# Editing a nanobody on the helical face of an ArsR family regulator

The surface at stake here is mostly helical. Glutamates stud it, alanines and leucines form greasy stretches between them, and a few arginines add positive charge. A short loop and a little strand complete the patch. It belongs to a DNA-binding transcriptional regulator of the ArsR family, from Pseudomonadota, and the binder is a nanobody.

Target sequence: MTQLQVRRTEAANACIEVLDTAFFNALCEPVRVQLVRALVLQGEADIQTIAAGFKQDRSVISRHLQVLEKAGIVFSTKTGRHQIFQLNGPEIVERMEAMLRLMRTLVPICCPGR

Among the target's acidic residues on this face are E10, E17, E91 and E94. Its greasy side chains include A14, A98, L102 and L106, while R95 and R101 are basic.

Starting nanobody: QVQLVESGGGLVQAGGSLRLSCAASGRTFSRYNMGWFRQAPGKEREFVAAISSDGGRTYYADSVKGRFTISRDNAKNTVYLQMNSLKPEDTAVYYCAAGYGGISSGLFGVLVTYWGQGTQVTVSS

The predicted pose of the binder on its target:
Amino acid sequence: MTQLQVRRTEAANACIEVLDTAFFNALCEPVRVQLVRALVLQGEADIQTIAAGFKQDRSVISRHLQVLEKAGIVFSTKTGRHQIFQLNGPEIVERMEAMLRLMRTLVPICCPGR
Amino acid sequence: QVQLVESGGGLVQAGGSLRLSCAASGRTFSRYNMGWFRQAPGKEREFVAAISSDGGRTYYADSVKGRFTISRDNAKNTVYLQMNSLKPEDTAVYYCAAGYGGISSGLFGVLVTYWGQGTQVTVSS
């Protein structure tokens, strides 16, 4: 096997591992994208405030927020009896930067002359 | 935001064993894949082992397969490297690493976000 073939195999495997992640899966649902938009607009909010802007009931919204939280896209804090949700901007940026570093490493391997 | 502190290095005779530990600070430890790299004087830092965030997958450099075991304890925010059957060529500074993405490729090092300060392992013949 040539060194180029070995490098291309490594690149193909790395692409799958980067793209098949909980982070991207969490954002592949339209309602979760709209939840992210809502938090951008509001800064922070409890579940009742967030859910008021959606057709889905509170239990469905809560489940989607949990998916986003497990993926590190949002986080929550408890203030009194309320759970307040916010975007986890620093972790989102950190993850995107790591993905960009990988993609820049892969471009010369997968896409010669580009 | 995440600090990694290695311990457990030292001097050991060939054929001996050491267990390295890496303590992580921060409440996002369970989302990182963790790994160990090593660097001998005058050489490039090289991959040793990695473990997925849930502990379900491990990968090893060919030079350490069957001798080294990586594990993690997410309740203690700690990753371990059990090193058995040590050889003089294992002599290096060992670095703990934390990153995102996959661990099954030779490219895990590109995905590393945080590095520890390193701990010296010296294997005498």
């Amino acid at each position: 096997m040539t060194q180029l073939q070995v490098r291309r195999t490594e690149a193909a495997n790395a692409c799958i591992e980067v793209l098949d992640t909980a982070f991207f899966n969490a954002l592949c649902e339209p309602v979760r994208v709209q939840l992210v938009r809502a938090l951008v607009l509001q800064g922070e909010a409890d579940i009742q405030t967030i859910a008021a802007g959606f057709k889905q009931d509170r239990s469905v919204i809560s489940r989607h927020l949990q998916v986003l939280e497990k993926a590190g896209i949002v986080f929550s804090t408890k203030t009194g009896r309320h759970q307040i949700f916010q975007l986890n901007g620093p972790e989102i940026v950190e993850r995107m930067e790591a993905m960009l570093r990988l993609m820049r490493t892969l471009v010369p391997i997968c896409c010669p002359g580009r | 935001q995440v600090q990694l502190v290695e311990s457990g290095g030292g001097l050991v005779q060939a054929g001996g064993s050491l267990r390295l530990s890496c303590a992580a600070s921060g409440r996002t430890f369970s989302r990182y894949n963790m790994g160990w790299f090593r660097q001998a004087p005058g050489k490039e830092r090289e991959f040793v082992a990695a473990i997925s965030s849930d502990g379900g997958r491990t990968y090893y450099a060919d030079s350490v397969k069957g001798r080294f075991t990586i594990s993690r304890d997410n309740a203690k925010n700690t990753v371990y490297l059990q090193m058995n059957s040590l050889k003089p060529e294992d002599t290096a500074v060992y670095y703990c690493a934390a990153g995102y993405g996959g661990i099954s490729s030779g490219l895990f090092g590109v995905l590393v976000t945080y590095w520890g300060q390193g701990t010296q392992v010296t294997v005498s013949s």

Both chains are numbered sequentially. Every structure and every outcome below is computed, not measured, so read them as plausible but untested. Each mutant is compared with the template, the best design so far. For the starting nanobody, the model does not settle on a reliable position against the target, so its residues cannot be assigned contacts.

## Along the CDR3 loop

The first mutant combines G102K + V110F, both in the long CDR3 loop. What G102 and V110 touch is unknown. The pair is predicted to weaken binding, and the template stays. The mutant has no reliable position either. Lysine adds charge and phenylalanine adds bulk, and either could be the problem.

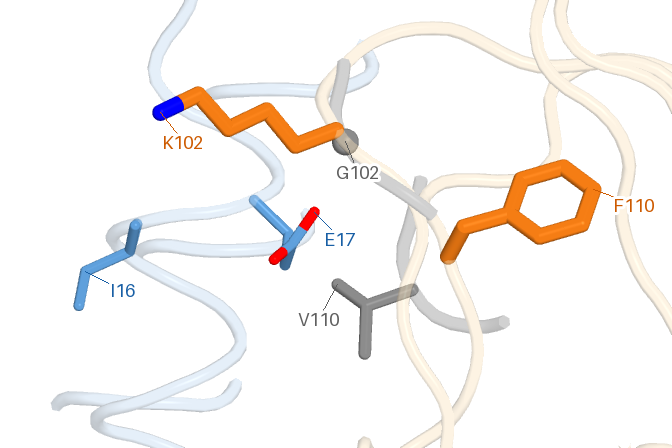
G102K and V110F in close-up, with the old binder laid onto the new pose: old side chains gray, new ones orange, and target residues I16 and E17 blue. Dashes in these pictures mark polar contacts in a single prediction; the text counts only contacts that most of the models share.

Next comes S105G + Y114W, with S105 in the middle of CDR3 and Y114 near its end. Neither has a dependable contact in the template. This mutant scores below the template, which is kept. The new residues cannot be placed with any certainty, so the contacts do not explain the drop.

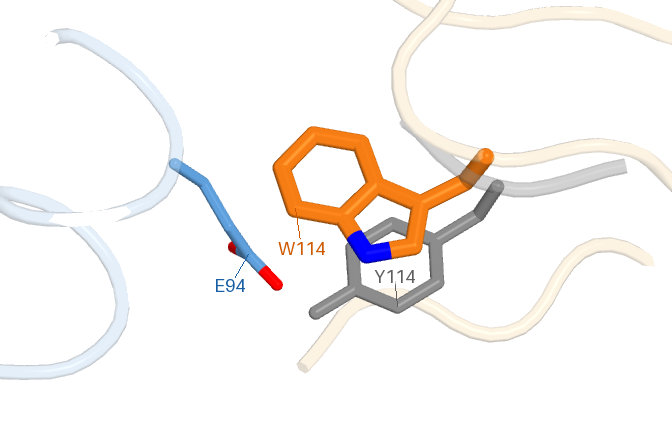
Close-up of Y114W, with target residue E94.

Y100E + I103N changes two residues in the first half of CDR3, again with no known partners. The mutant is expected to reduce affinity, so the template carries on. Its position is unclear too. Both changes replace a largely hydrophobic side chain with a more polar one, which may cost greasy contact.

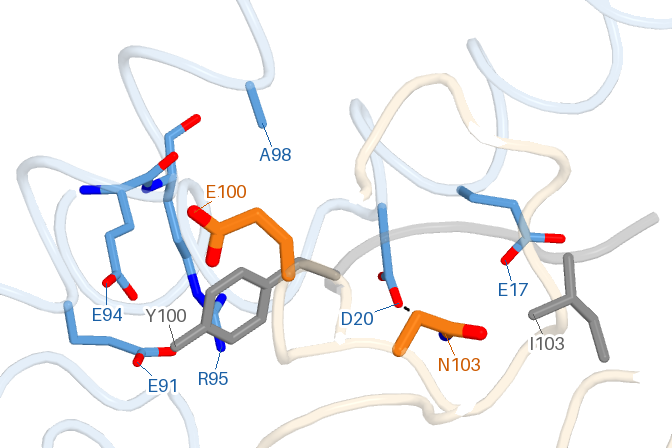
Close-up of Y100E and I103N, with target residues including E17, E91, E94 and R95.

## CDR1 beside CDR3

Y32D + L111N pairs a residue of CDR1 with one late in CDR3. The template's contacts at both are undefined. The prediction puts this mutant behind, and the template is unchanged. No trustworthy contacts appear. Aspartate brings negative charge to a binder facing many glutamates, and asparagine is far less greasy than leucine, so either change may hurt.

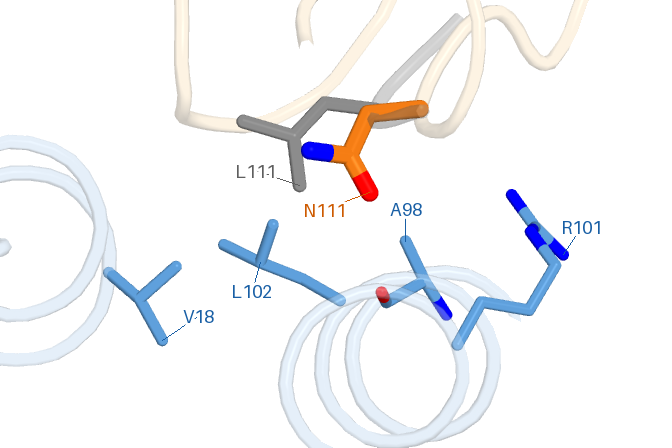
Close-up of L111N, with target residues V18, A98, R101 and L102.

S105K + T113Y returns to CDR3, where the roles of S105 and T113 are still unresolved. Binding is predicted to weaken, and the template holds. The model gives no firm position for K105 or Y113. Both are much larger than the residues they replace, which might be hard to accommodate.

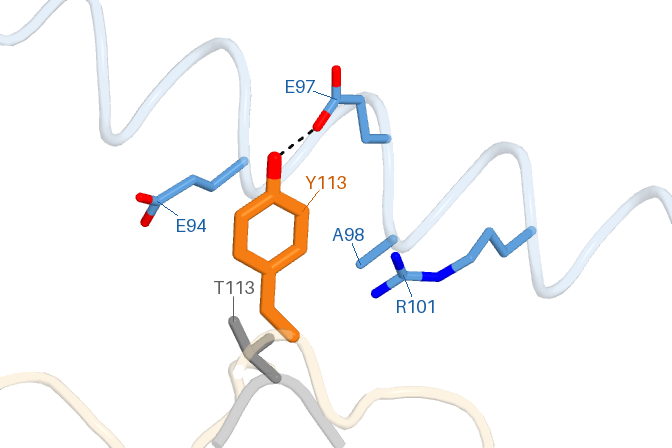
Close-up of T113Y, with target residues E94, E97, A98 and R101.

S105T + L111F is a milder pair, adding a methyl group at one position and swapping one greasy side chain for another. The old contacts remain unknown. It comes out behind in the prediction, leaving the template in place. With no reliable pose, the cause is open, though phenylalanine may be too large at 111.

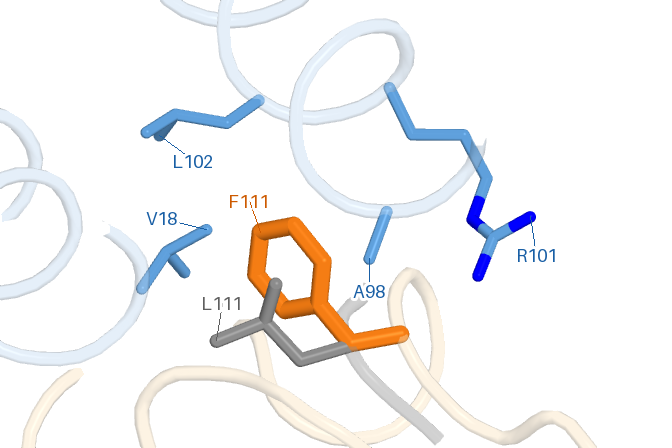
Close-up of L111F, with target residues V18, A98, R101 and L102.

Y100R + L107Q alters both halves of CDR3, and the partners of Y100 and L107 are not defined. This mutant is expected to reduce affinity, so the template remains. The new side chains have no dependable contacts. The mutant gives up an aromatic ring and a greasy side chain, a plausible reason for the loss.

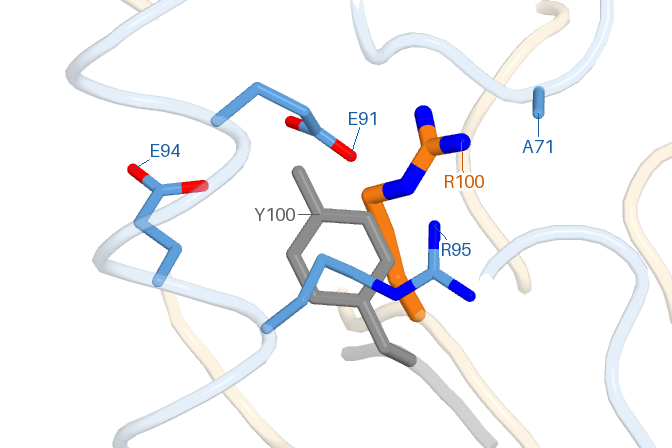
Close-up of Y100R, with target residues A71, E91, E94 and R95.

Y100R + I103T keeps the arginine but changes a different neighbor, also without known contacts. It scores below the template, which goes forward. The model is again unsure where the binder sits. Losing the ring at 100 and greasy surface at 103 may both matter.

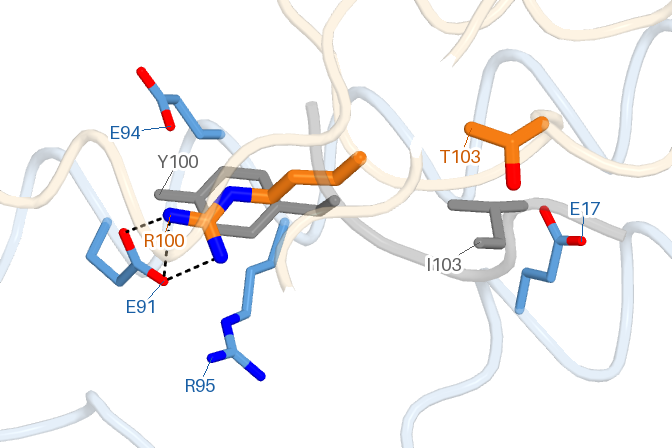
Close-up of Y100R and I103T, with target residues E17, E91, E94 and R95.

R31T + S104K moves a positive charge, in effect, from CDR1 to CDR3. Neither R31 nor S104 has an assigned partner. The mutant is predicted to weaken binding, and the template is retained. There is still no reliable pose. The arginine's charge may be more useful at 31 than a lysine's is at 104.

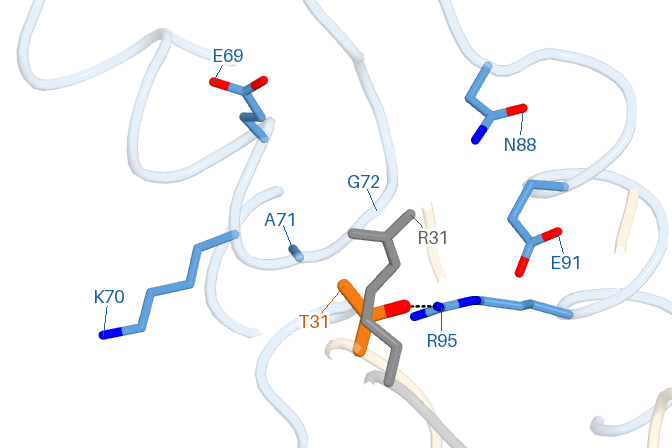
Close-up of R31T, with target residues including E69, G72, E91 and R95.

## The middle of CDR3 and the first helices

S104Y + L107Y places two tyrosines in the middle of CDR3, at positions whose contacts are so far unknown. This mutant comes out ahead in the prediction and becomes the new template. The model can now place the loop. Y104 rests against the target's E17, while Y107 lies against E10, A14, L102, T105 and L106. Tyrosine is both broad and partly polar, which probably suits this mix of greasy and acidic residues. The gain belongs to the pair, since neither tyrosine is tested alone.

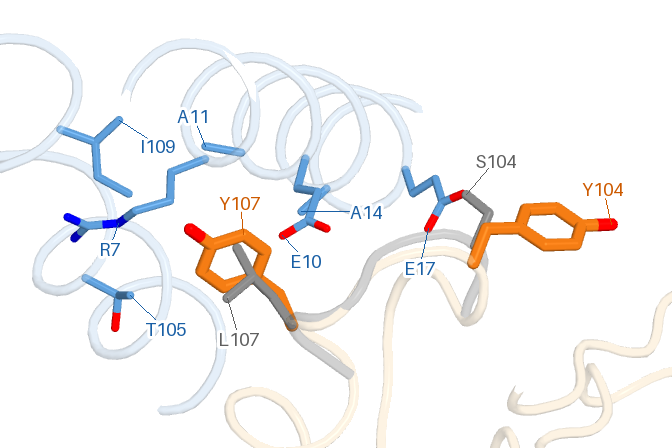
Close-up of S104Y and L107Y, with target residues including E10, A14, E17 and T105.

T28S + L111R can be read against real contacts. In the template, T28 of CDR1 makes only slight contact with the target's E91, and L111 nestles against V18, A98 and L102. The mutant is predicted to weaken binding strongly, so the template stays. The binder loses its dependable position. A charged arginine among greasy residues is the likelier culprit, though the serine change came with it.

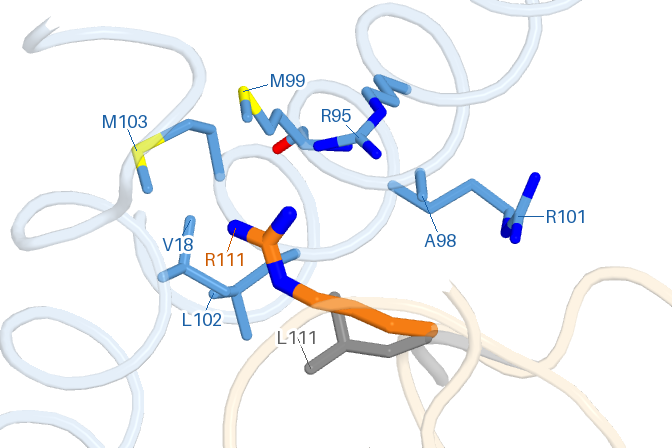
L111R in close-up, with the mutant laid onto the earlier design's pose and target residues including V18, A98, R101 and L102.

## CDR1 and the acidic helix

R31N + Y104N changes one residue in each loop. R31 touches the target's G72 and E91 and forms a salt bridge with E91, though it also sits near the like-charged R95. Y104 rests on E17. The mutant is expected to reduce affinity, and the template is kept. Neither asparagine has a reliable contact. Asparagine has no charge to pair with E91 and no ring to cover E17, so both changes may contribute.

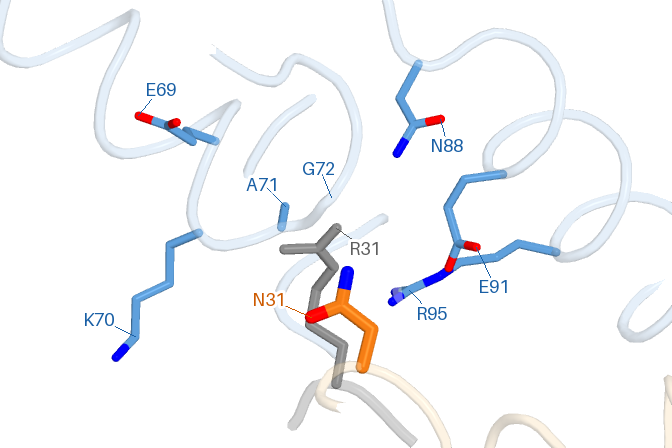
Close-up of R31N, with target residues including G72, E91 and R95.

T28G + L111V trims two side chains. T28 still has its slight contact with E91, and L111 its contacts with V18, A98 and L102. This mutant scores above the template and replaces it. G28 has no lasting contact, V111 keeps A98 and L102 but not V18, and Y100 loses a hydrogen bond to E94. The contacts, fewer than before, do not explain the gain.

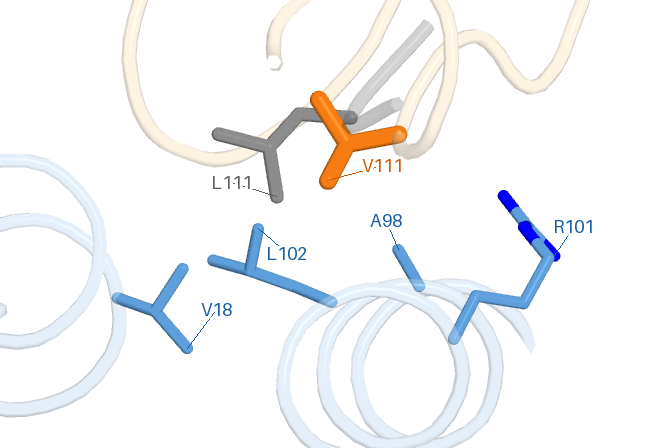
Close-up of L111V, with target residues V18, A98, R101 and L102.

R31L + G101S goes back to the arginine of CDR1, which now touches the target's A71 and G72 and keeps its salt bridge with E91. G101, in CDR3, just grazes E17 and V18. Binding is predicted to weaken by a large margin, and the template remains. No reliable pose survives. Leucine cannot form the salt bridge with E91, a probable part of the loss, but the share due to serine is unknown.

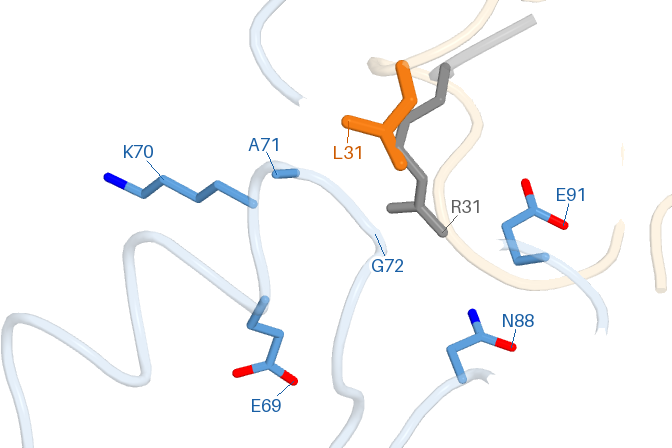
Close-up of R31L, with target residues including A71, G72 and E91.

Y32R + Y100F changes neighbors on the same acidic helix. Y32 hydrogen-bonds to the target's E94. Y100 hydrogen-bonds to E91 and lies against E91, E94 and R95. The mutant is expected to enhance affinity greatly, and it becomes the template. R32 now forms a salt bridge with E94, while F100 covers the same three residues without the hydrogen bond. Opposite charges at 32 and E94 probably help, but the pair shares the credit.

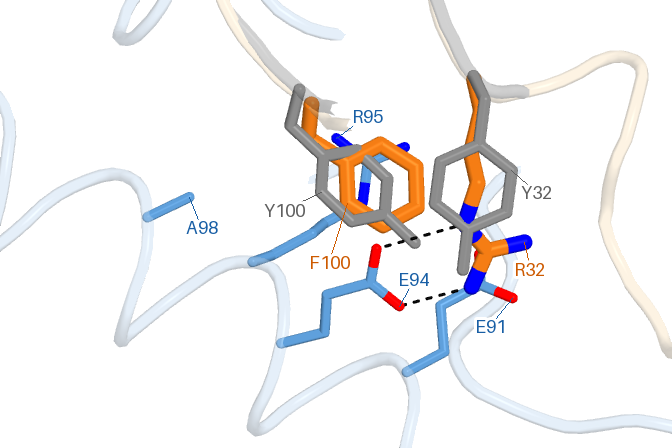
Close-up of Y32R and Y100F, with target residues E91, E94, R95 and A98.

R32I + S105G removes a charge from CDR1 and a small side chain from CDR3. R32 holds its salt bridge with E94, and S105 has a faint contact with E10. The mutant comes out behind in the prediction, so the template is unchanged. Neither new residue makes a lasting contact. R31 now lies near the like-charged R95, although R57 of CDR2 gains contact with E17. Losing the salt bridge with E94 is the likeliest reason.

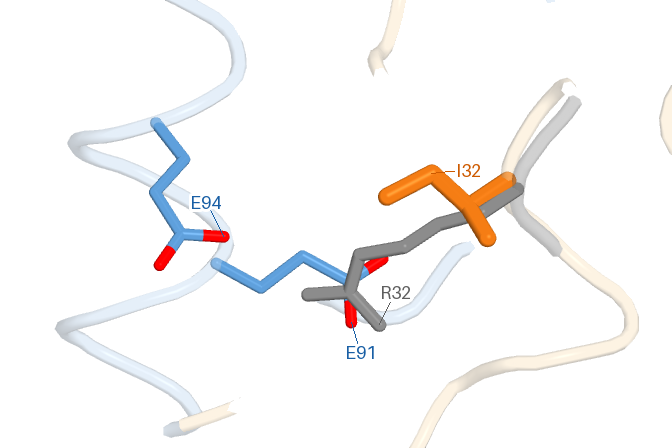
Close-up of R32I, with target residues E91 and E94.

## The two ends of CDR3

I103R + T113K adds two positive charges. I103 has only a glancing contact with the target's E17, and T113 lies against E94. This mutant scores far below the template, which holds its place. The model no longer finds a dependable position for the binder. Positive charge should suit both glutamates, so the old contacts do not account for the result.

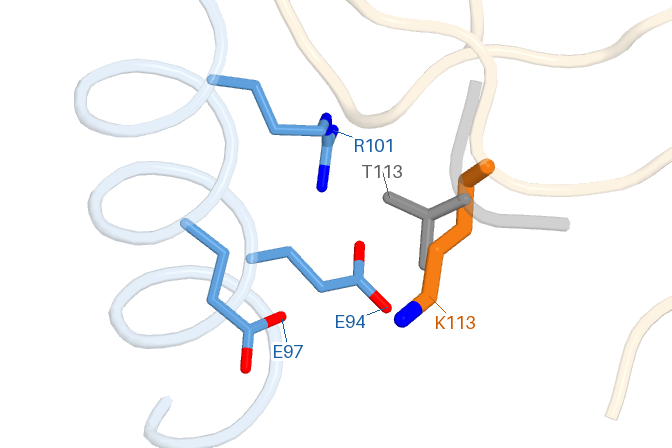
Close-up of T113K, with target residues E94, E97 and R101.

G102Y + I103R alters adjacent residues, each with a slight contact to E17. The pair is predicted to weaken binding, and the template carries on. Y102 touches E17 no more than glycine did, and R103 has no steady contact. Elsewhere, V111 gains R101, but Y107 loses E10, A14 and L106. That lost contact around Y107 may explain the drop.

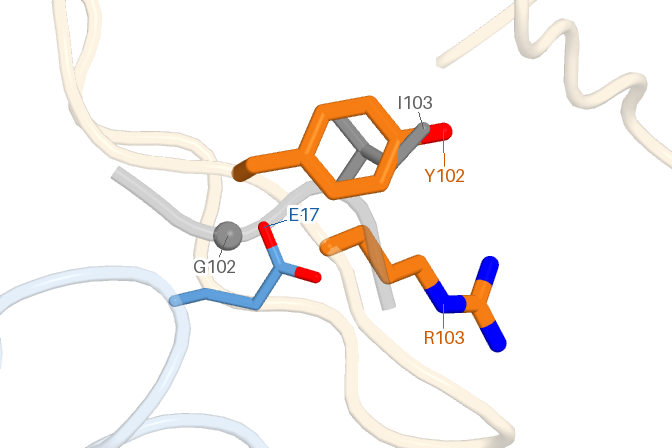
Close-up of G102Y and I103R, with target residue E17.

G101R + Y114R puts an arginine toward each end of CDR3. G101 makes slight contact with E17 and V18, while Y114 lies against E94. The mutant is expected to reduce affinity sharply, leaving the template as it was. Yet R101 hydrogen-bonds to the backbone of E17 and touches E17, V18 and T21, and R114 forms a salt bridge with E94. Y104 adds a backbone hydrogen bond to E17, and T113 a hydrogen bond to E94. R31 does come close to the like-charged R95, but the contacts as a whole do not explain so large a loss.

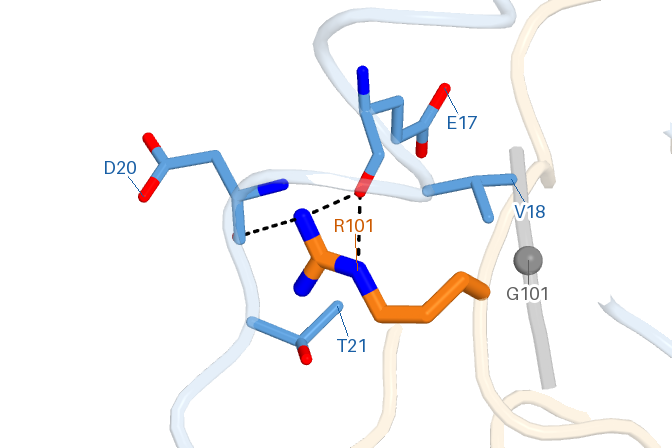
Close-up of G101R, with target residues E17, V18, D20 and T21.

## The whole interface

The overall best is the Y32R + Y100F mutant, which also carries S104Y, L107Y, T28G and L111V. It is predicted to bind far better than the starting nanobody, and the model is moderately confident of its position.

Final nanobody: QVQLVESGGGLVQAGGSLRLSCAASGRGFSRRNMGWFRQAPGKEREFVAAISSDGGRTYYADSVKGRFTISRDNAKNTVYLQMNSLKPEDTAVYYCAAGFGGIYSGYFGVVVTYWGQGTQVTVSS

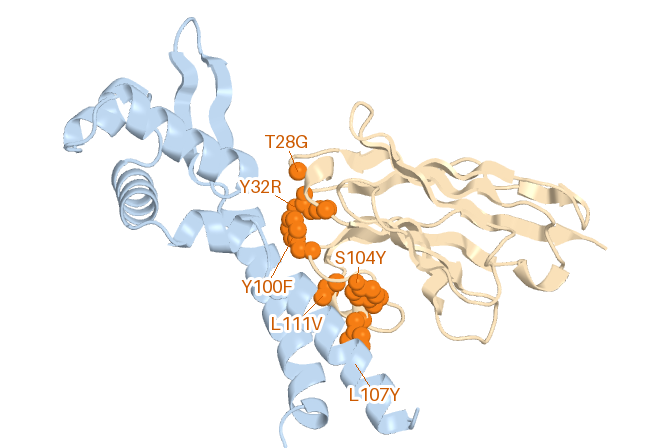
The whole final complex, with the target pale blue, the binder pale orange, and the side chains that differ from the start shown as orange spheres.

## What this target wants from a binder

The predictions favor positive charge in CDR1, facing the acidic helix. R31 pairs with the target's E91 and R32 with E94. Threonine, asparagine and leucine at 31 all fall behind, as do aspartate and isoleucine at 32. In CDR2, R57 forms a further salt bridge with E17.

In CDR3, they favor an aromatic residue at 100, against E91, E94 and R95; glutamate and arginine there both lose out. Tyrosine is the preferred choice at 104, beside N13 and E17, and at 107, among E10, A11, A14, L102 and L106. Position 111 calls for a compact, greasy side chain against A98 and L102. Valine sits in the best design, while asparagine, arginine and the bulkier phenylalanine all belong to weaker mutants.

Other positions are best left alone on this evidence: G101, G102, I103, S105, V110, T113 and Y114 have no successful replacement. Extra positive charge in CDR3 deserves particular caution, even near a glutamate, because new contacts there did not bring better predicted binding.

These lessons keep one doubt in common. Every mutant carries two changes, so no single residue's effect is isolated. That matters most at 28, where glycine appears in a better mutant and serine in a worse one, each alongside a change at 111.